Interviewer: The target is BolA, a DNA-binding transcriptional regulator from Escherichia coli, with this sequence: MMIRERIEEKLRAAFQPVFLEVVDESYRHNVPAGSESHFKVVLVSDRFTGERFLNRHRMIYSTLAEELSTTVHALALHTYTIKEWEGLQDTVFASPPCRGAGSIA

The starting binder is an antibody Fv: VH: EVQLVQSGAEVKKPGASVKVSCKASGYTFTNYDIHWVRQAPGQGLEWIGYISPIYDKATYRRKFQGRVTMTADTSTSTVYMELSSLRSEDTAVYYCARERKLFSPDESFAYWGQGTLVTVSS VL: DVQVTQSPSSLSASVGDRVTITCRSSQSLDFFGLFDALSWYLHKPGKAPQLLIYEASNLESGVPDRFSGSGSGTDFTLTISSLQPEDFATYYCQQYLDDPLTFGQGTKVEIK

Modelled complex:
């Protein structure tokens, strides 16, 4: 199973997202081809309701602890509730803004 | 321009309640949490809690649990903090503050209200 | 609760001096290697606090570059390279890694 697919499976199970995008962005970094070490995650779930953004990151990092301890070096996380996501769609036609995306570690 | 404008100074007796308002402008009100921080005379800054206006849901520091209530009115872009059963040690300047960055784990407070002095005296 | 403790509690300095304030946390503020969850504020009586440094070392927009933050884990430093008249104030570090959010007790910088 590809690391990307495992990430998707774990995040769907943990957060029941209405939208989930997991993109292998390793090619943007100075790493060997096929490394699967850098990922962008867009995750829309009401499991984030009432959670500070730092806590949302903590929830995702806990879910992916194994992958982060082995192959994944960096996650760029974009977390939203449904209300937040809908508000972004009202102001952007192409895709949600990735403002404040986590830095690649 | 992001602004947080608070209600005016209050003088209260012990046992009363006070309700401080914080009116936000210059940004989408429901996109950011609002925190409350106080400073008693001669003391440092003390965090009270925060409210998420999009859900009208608050989290309070344990010390204030049961005495503080925070609410949000999205129609006026205003947050309220009510502190009940006032004591003399509640005398302080109360500030509302907004986090720096949208949708970010960096929750530093970049924008602050001007402060509201609440004096509790018999 | 995460405690943050500043040193010194107060200091006297002249315009042009280099000022260093330290902040020590009771536990690491490292957030998964992304940043240290520590900010620095300047506070003058009768005014709102002003954010100076976020993520331990990043200068907030509009803050003069004579201010800098450094450190990681549990030990952090705010440095003012050349003190100006407007810098006489009380400085606070604040951790935002865990609830409750906590501030240092403050460091008052006074004119000598």
């Amino acid at each position: 199973m590809m690391i990307r697919e495992r990430i998707e499976e774990k995040l769907r199970a943990a957060f029941q997202p209405v939208f989930l995008e997991v993109v292998d962005e390793s090619y943007r970094h100075n790493v060997p081809a096929g490394s699967e070490s850098h990922f962008k995650v867009v995750l829309v779930s009401d499991r984030f309701t009432g959670e500070r953004f730092l806590n949302r990151h903590r929830m995702i990092y806990s879910t992916l602890a194994e992958e982060l301890s082995t192959t994944v070096h960096a996650l760029a996380l974009h977390t939203y509730t449904i209300k937040e996501w809908e508000g972004l769609q009202d102001t952007v036609f192409a895709s949600p803004p990735c403002r404040g995306a986590g830095s690649i570690a | 321009e992001v602004q947080l404008v608070q209600s005016g100074a209050e003088v209260k007796k012990p046992g009363a309640s006070v309700k401080v308002s914080c009116k936000a402008s210059g940004y989408t009100f429901t996109n950011y949490d609002i925190h409350w921080v106080r400073q008693a005379p001669g003391q440092g800054l003390e965090w009270i809690g925060y409210i998420s206006p999009i859900y009208d849901k608050a989290t309070y520091r344990r010390k204030f649990q049961g005495r503080v209530t925070m609410t949000a009115d999205t129609s006026t872009s205003t947050v309220y903090m009510e502190l009940s059963s006032l004591r003399s040690e509640d005398t302080a300047v109360y500030y509302c503050a907004r986090e720096r960055k949208l949708f970010s784990p960096d929750e530093s407070f970049a924008y602050w209200g001007q402060g509201t002095l609440v004096t509790v005296s018999s | 609760d995460v405690q943050v403790t500043q040193s010194p509690s107060s200091l006297s300095a002249s315009v042009g001096d280099r000022v260093t304030i330290t902040c020590r946390s009771s536990q690491s503020l490292d957030f998964f290697g992304l940043f240290d969850a520590l900010s620095w504020y300047l506070h003058k009586p009768g005014k709102a606090p002003q954010l100076l440094i976020y993520e331990a070392s990043n200068l907030e927009s509009g803050v003069p570059d004579r201010f800098s933050g450094s450190g990681s884990g549990t030990d952090f430093t705010l440095t003012i390279s050349s003190l100006q008249p407007e810098d006489f104030a009380t400085y606070y570090c604040q951790q935002y890694l865990d609830d409750p959010l906590t501030f240092g007790q403050g460091t008052k910088v006074e004119i000598k």

Where do they meet?

Designer: The site centres on BolA's T49 to R52 loop and the helical stretch from F53 to S62, with a second patch from T79 to E84. All structures and outcomes here are computed, not measured. Numbering is sequential along each chain, and residues without a chain label belong to BolA.

Heavy-chain E107 and light-chain D99 form salt bridges with R52, while light-chain D98 pairs with R58. Heavy-chain F103 and P105, with light-chain F31 and F32, cover the helical face.

Interviewer: How does the first candidate, heavy-chain Y55G, fare?

Designer: It is predicted to be tolerated, with no real change, so the start remains the working design. Tyrosine lies against T49 and hydrogen-bonds to T81, whereas glycine only grazes K83. New contacts elsewhere, including heavy-chain K57 with G50, may compensate.

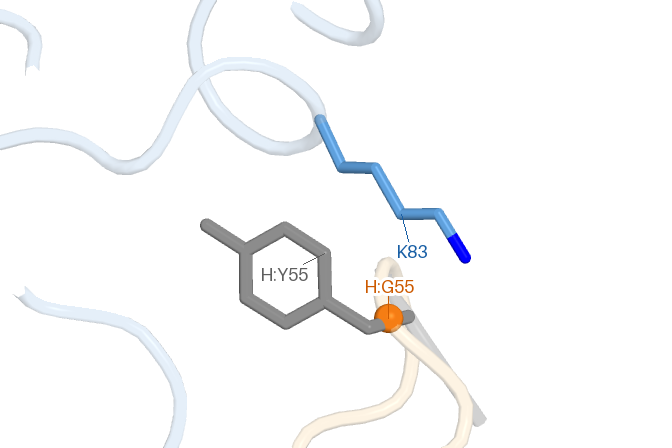
Heavy-chain Y55G near K83, with the old binder laid onto the new pose, the old side chain gray, the new residue orange and target residues blue. These views use one predicted model apiece and draw its polar contacts as dashes; some don't hold up in repeat predictions, and the text doesn't count them.

Interviewer: What about heavy-chain E107W with light-chain F31Q/F32V?

Designer: The combination is predicted to be severely damaging. It replaces a charged partner of R52 and two rings that cover L54, H57, R58 and Y61. No reliable binding arrangement emerges, so the contacts cannot apportion the blame.

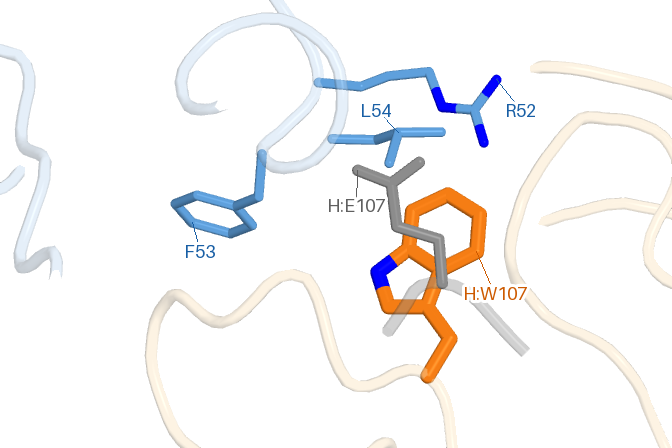
Heavy-chain E107W from the combined candidate, with R52, F53 and L54.

Interviewer: And heavy-chain E107W alone?

Designer: That is predicted to be damaging. Tryptophan still leans on R52 but gives up the salt bridge and the hydrogen bonds to the F53 and L54 backbone. Heavy-chain Y50 also loses contact with R52, suggesting that the bulky ring disturbs its neighbours.

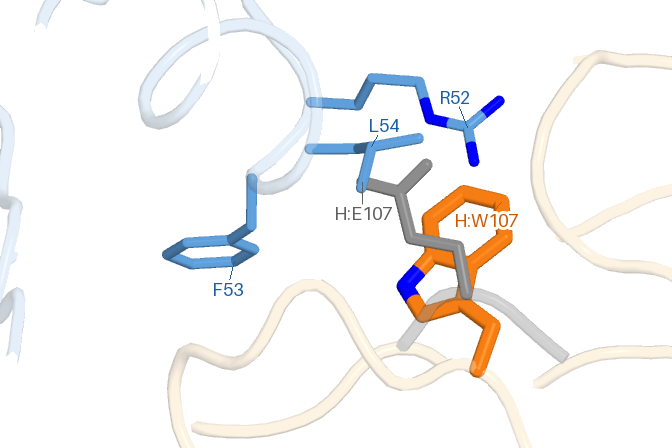
Heavy-chain E107W alone, with R52, F53 and L54.

Interviewer: What does light-chain F31M do?

Designer: It is predicted to be tolerated, without a gain, and is not kept. Methionine retains the ring's contacts with L54 and H57, though not R58. A flexible hydrophobic side chain seems an adequate substitute here.

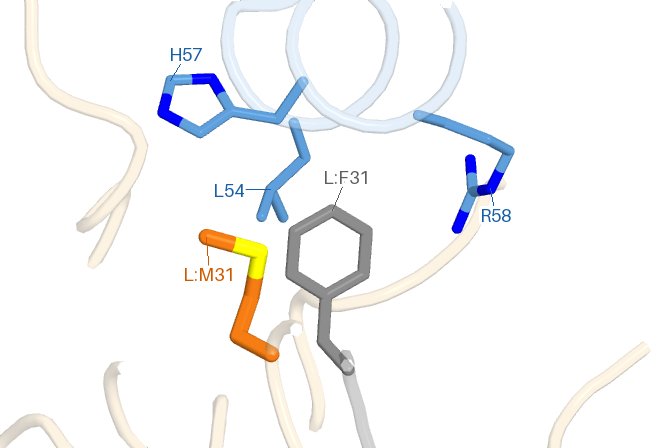
Light-chain F31M beside L54, H57 and R58.

Interviewer: How about heavy-chain E107I?

Designer: Isoleucine is predicted to be tolerated, leaving the working design unchanged. The glutamate's salt bridge and hydrogen bonds disappear, the pose shifts, and isoleucine settles against R52 and L54. Heavy-chain L102 and F103 also reach F93. Nonpolar contact can apparently stand in for charge, given a side chain more compact than tryptophan.

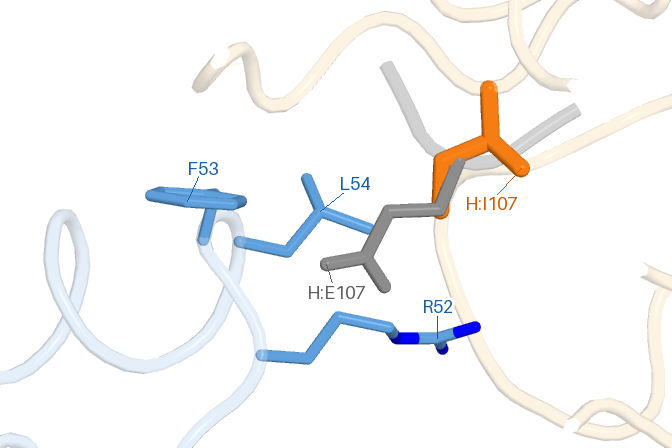
Heavy-chain E107I with R52, F53 and L54.

Interviewer: What happens with heavy-chain F103L?

Designer: This mutation is predicted to be damaging. Phenylalanine spans F53, Y80, E84 and L88, while leucine reaches only F53 and Y80. Hydrophobicity alone seems insufficient, probably because the broad ring fills this partly aromatic surface better.

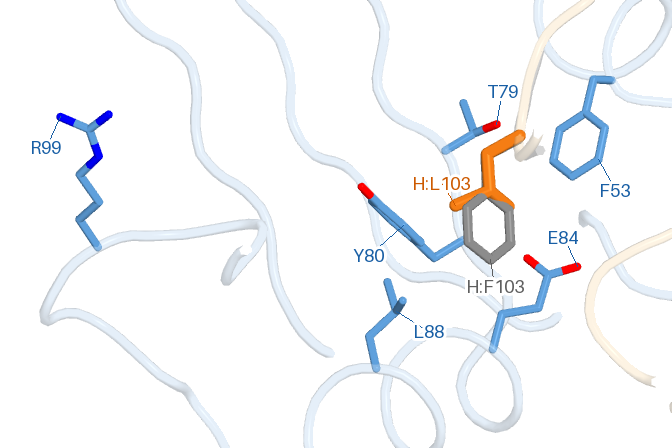
Heavy-chain F103L among F53, T79, Y80, E84, L88 and R99.

Interviewer: And heavy-chain K57Y/F103I/E107Y?

Designer: Together they are predicted to be severely damaging, and the complex has no dependable pose. The lysine only skims T49, but the phenylalanine and glutamate engage the centre of the site around R52 and F53. Replacing both is a plausible cause, although no mutation is isolated.

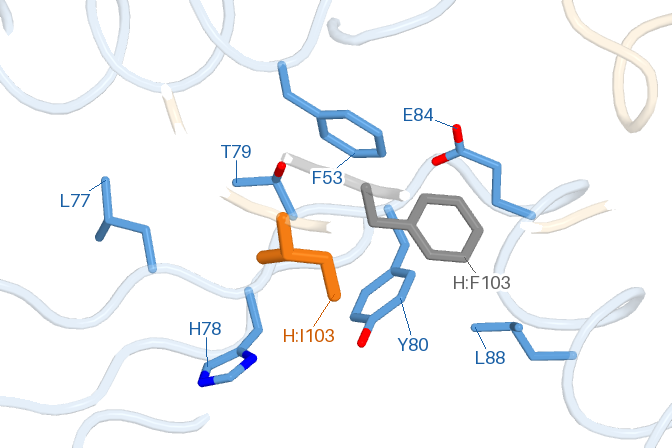
Heavy-chain F103I with F53, L77, H78, T79, Y80, E84 and L88.

Interviewer: What comes of heavy-chain D33F?

Designer: It is predicted to be strongly advantageous and becomes the working design. Aspartate has no lasting contact with BolA, whereas phenylalanine rests against E51, R52 and F53. The ring probably fills unused space where loop meets helix, and removing a negative charge near E51 may also help.

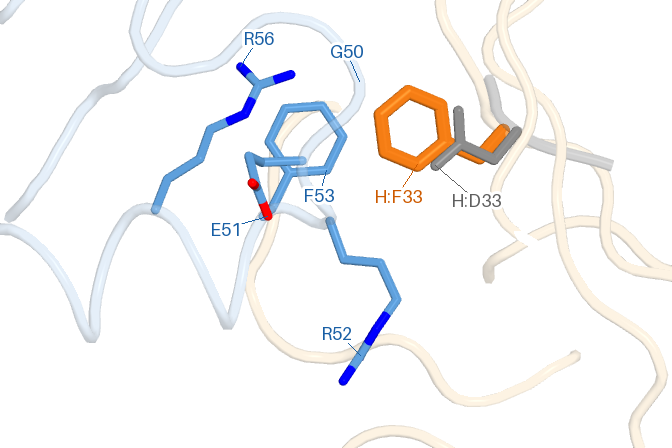
Heavy-chain D33F with G50, E51, R52, F53 and R56.

Interviewer: On that background, what does heavy-chain K57Y do?

Designer: By itself, it is predicted to be damaging. Tyrosine turns the lysine's glancing contact with T49 and G50 into closer packing, while light-chain L34 loses Y61. These contacts do not clearly explain the decline.

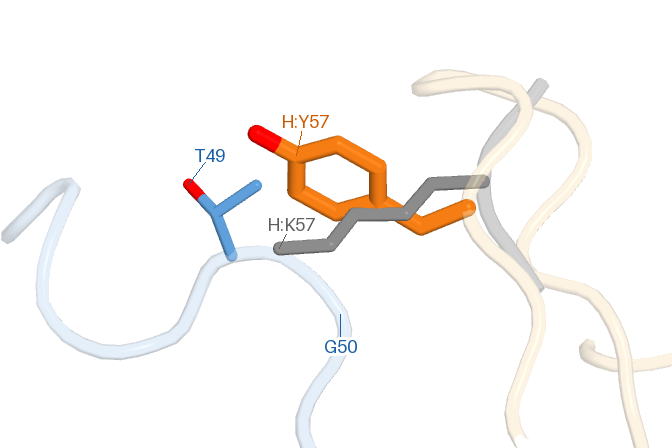
Heavy-chain K57Y beside T49 and G50.

Interviewer: How does heavy-chain Y55D/K57S/S104F compare?

Designer: This candidate is predicted to be tolerated, about level with the working design, and is set aside. Aspartate keeps the tyrosine's contact with K83 but loses T49 and T81. Serine hydrogen-bonds to the G50 backbone, and phenylalanine exchanges a faint touch on F53 for contact with F93. Gains and losses may cancel.

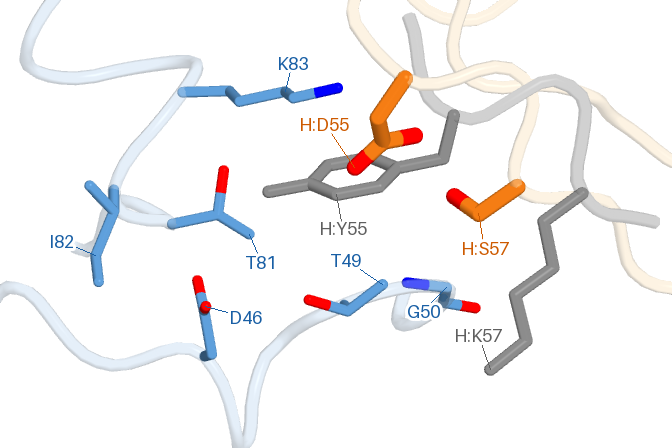
Heavy-chain Y55D/K57S with D46, T49, G50, T81, I82 and K83.

Interviewer: What about heavy-chain F33K with light-chain D99Y/L101Q?

Designer: The predicted effect is severely damaging. Lysine loses the ring's hold on E51, R52 and F53. Tyrosine touches R52 but cannot replace the salt bridge, glutamine loses the leucine's marginal contact there, and the pose shifts. Stripping partners from around R52 probably matters, though each mutation's share is unknown.

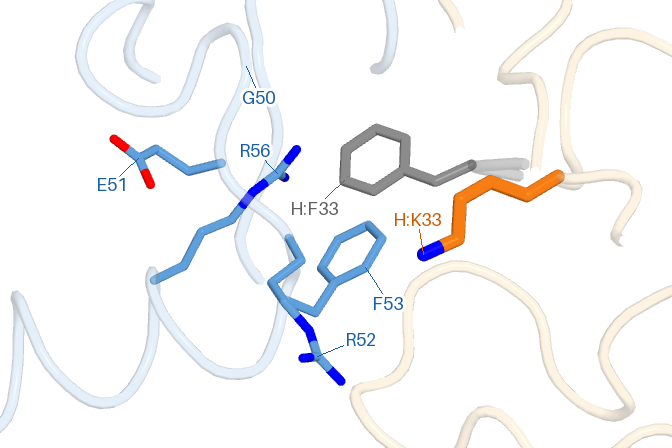
Heavy-chain F33K with G50, E51, R52, F53 and R56.

Interviewer: And heavy-chain E99V?

Designer: Valine is predicted to be tolerated, making little difference, and is not adopted. The glutamate only brushes F53 and valine has no consistent target partner, so this position seems to contribute little directly.

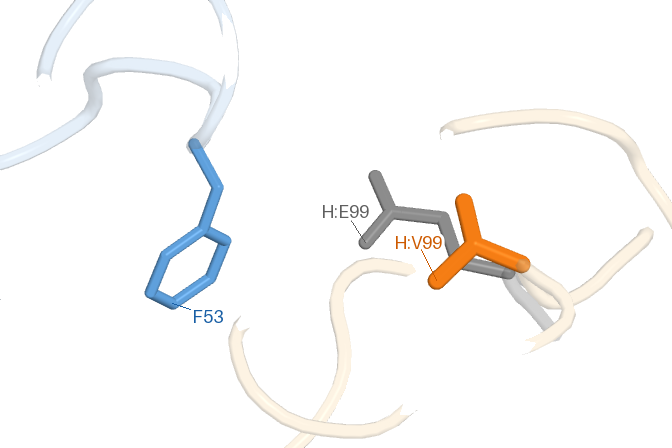
Heavy-chain E99V near F53.

Interviewer: How does light-chain F32I fare?

Designer: It is predicted to be damaging. Phenylalanine touches R58 and Y61, while isoleucine keeps only Y61. Nearby, light-chain F31 loses R58 and light-chain L34 loses Y61, so the branched side chain may unsettle the loop's fit against the helix.

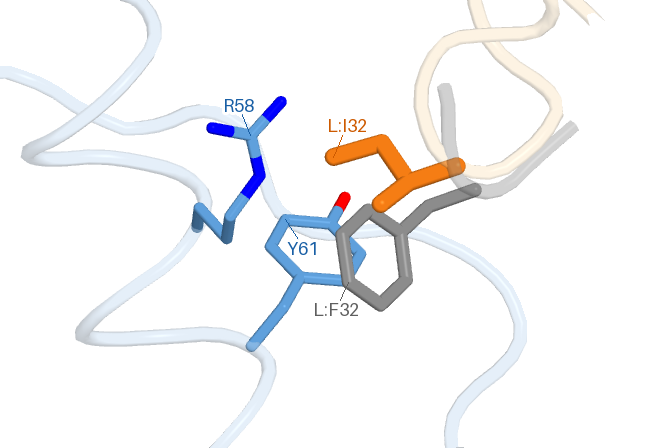
Light-chain F32I beside R58 and Y61.

Interviewer: And light-chain F32Y?

Designer: That one is predicted to be tolerated, an even trade that is not carried forward. Tyrosine also keeps Y61 and loses R58, so that loss alone cannot explain the isoleucine result. Here the neighbouring contacts survive and light-chain F31 gains Y61, suggesting that an aromatic ring supports the loop.

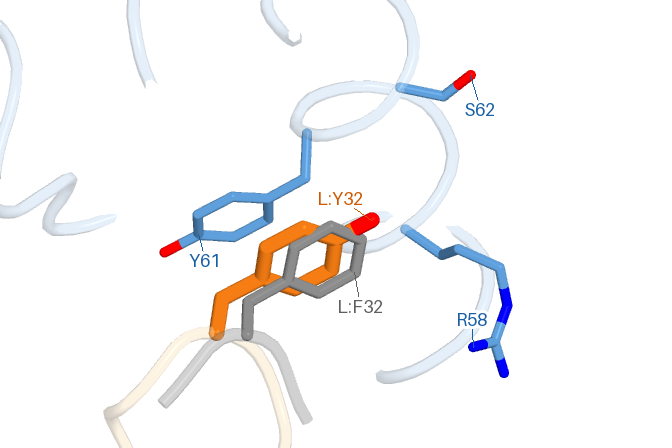
Light-chain F32Y with R58, Y61 and S62.

Interviewer: What happens with heavy-chain Y55E/K57Y/E99D?

Designer: The set is predicted to be advantageous, and all three mutations enter the working design. Glutamate preserves the T81 hydrogen bond and K83 contact, while the new tyrosine covers T49 and G50. Aspartate gives up a faint contact with F53, and light-chain L97 gains a backbone hydrogen bond to R52.

There are apparent costs: heavy-chain E55 sits near the similarly charged D46 and E84, and heavy-chain F33 loses E51 and R52. The contacts do not readily explain the gain. Since heavy-chain K57Y alone is predicted to be damaging, its effect may depend on its neighbours, but no single mutation can take the credit.

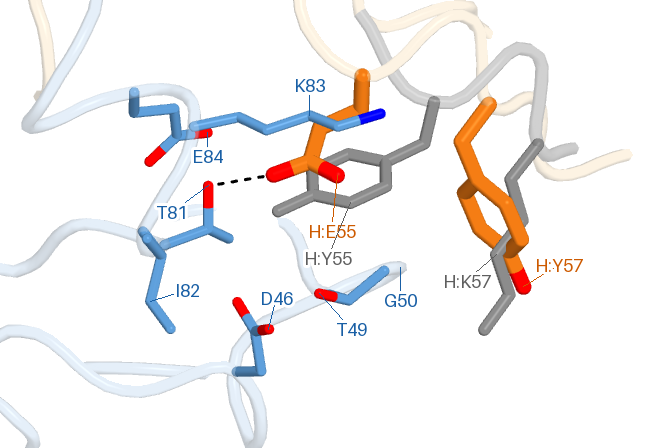
Heavy-chain Y55E/K57Y with D46, T49, G50, T81, I82, K83 and E84.

Interviewer: What does heavy-chain F33Y do?

Designer: It is predicted to be tolerated, with no net benefit, so phenylalanine stays. Tyrosine keeps the F53 contact and adds hydrogen bonds to R56 and the E51 backbone. Those bonds may only repay the cost of taking the hydroxyl out of water.

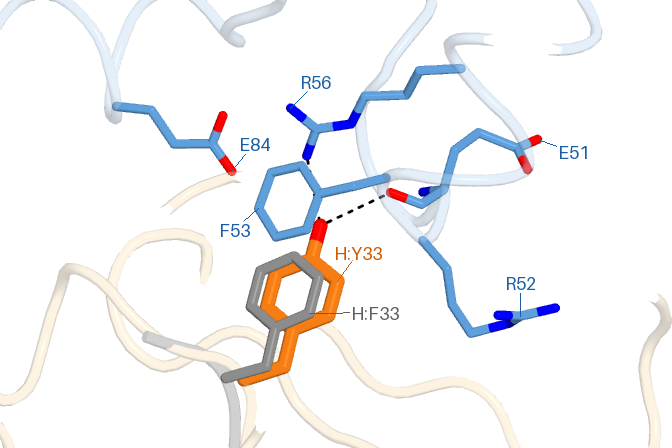
Heavy-chain F33Y with E51, R52, F53, R56 and E84.

Interviewer: How about light-chain E60A?

Designer: The mutation is predicted to be tolerated, essentially neutral, and is left out. Neither side chain makes sustained contact with BolA, and the contacts that change elsewhere bring no overall advantage.

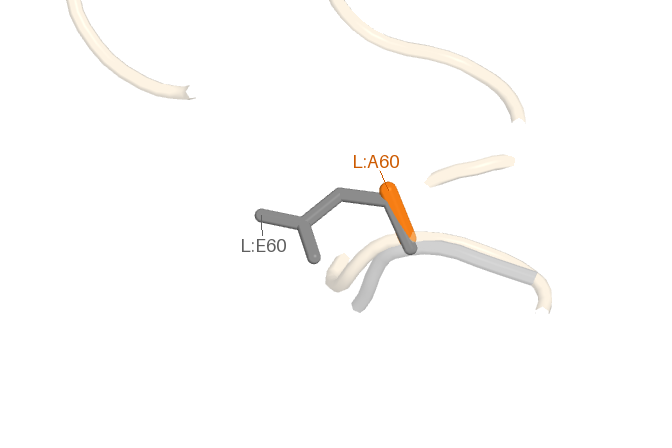
Light-chain E60A, with no target residue close enough to be drawn.

Interviewer: And heavy-chain Y57L?

Designer: Leucine is predicted to be slightly advantageous and joins the working design. It keeps T49 and releases G50. Meanwhile, heavy-chain F33 regains E51 and R52, and heavy-chain E55 no longer lies close to D46. The smaller side chain may let its neighbours settle more comfortably.

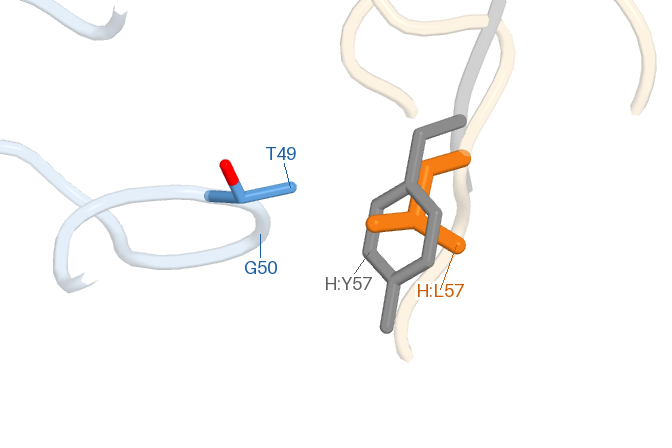
Heavy-chain Y57L beside T49 and G50.

Interviewer: Which design is best overall?

Designer: The one carrying heavy-chain D33F/Y55E/K57L/E99D relative to the start, with the light chain unchanged. Together these mutations are predicted to be strongly advantageous, and the interface is modelled with confidence. Its sequence is: VH: EVQLVQSGAEVKKPGASVKVSCKASGYTFTNYFIHWVRQAPGQGLEWIGYISPIEDLATYRRKFQGRVTMTADTSTSTVYMELSSLRSEDTAVYYCARDRKLFSPDESFAYWGQGTLVTVSS VL: DVQVTQSPSSLSASVGDRVTITCRSSQSLDFFGLFDALSWYLHKPGKAPQLLIYEASNLESGVPDRFSGSGSGTDFTLTISSLQPEDFATYYCQQYLDDPLTFGQGTKVEIK

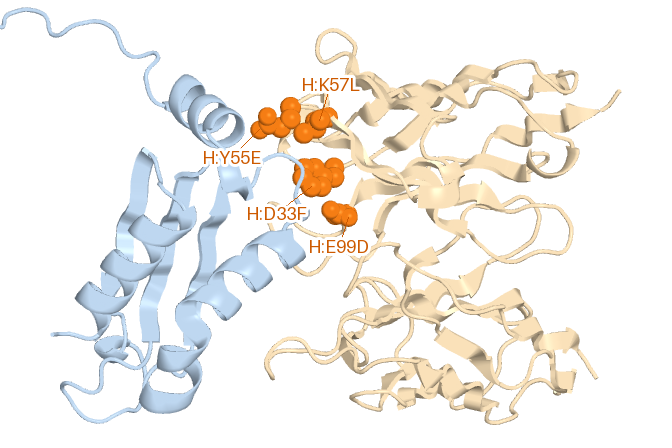
The whole final complex, with BolA pale blue, the binder pale orange and side chains that differ from the start as orange spheres.

Interviewer: What does this target want from a binder?

Designer: The predictions favor aromatic rings around F53 and along its helix. The clearest gain comes from phenylalanine at heavy-chain 33, where tyrosine also serves. Heavy-chain 103 prefers phenylalanine to leucine, light-chain 32 prefers phenylalanine or tyrosine to isoleucine, and light-chain 31 accepts methionine.

The favored design also meets BolA's arginines with acids: heavy-chain E107 and light-chain D99 for R52, and light-chain D98 for R58. The light-chain acids are not tested individually, and heavy-chain 107 can take isoleucine. Toward the edge, heavy-chain 55 is permissive, and leucine slightly outdoes tyrosine at heavy-chain 57.

The predictions argue against tryptophan at heavy-chain 107, against branched aliphatic replacements for the rings at heavy-chain 103 and light-chain 32, and against replacing several central contacts at once.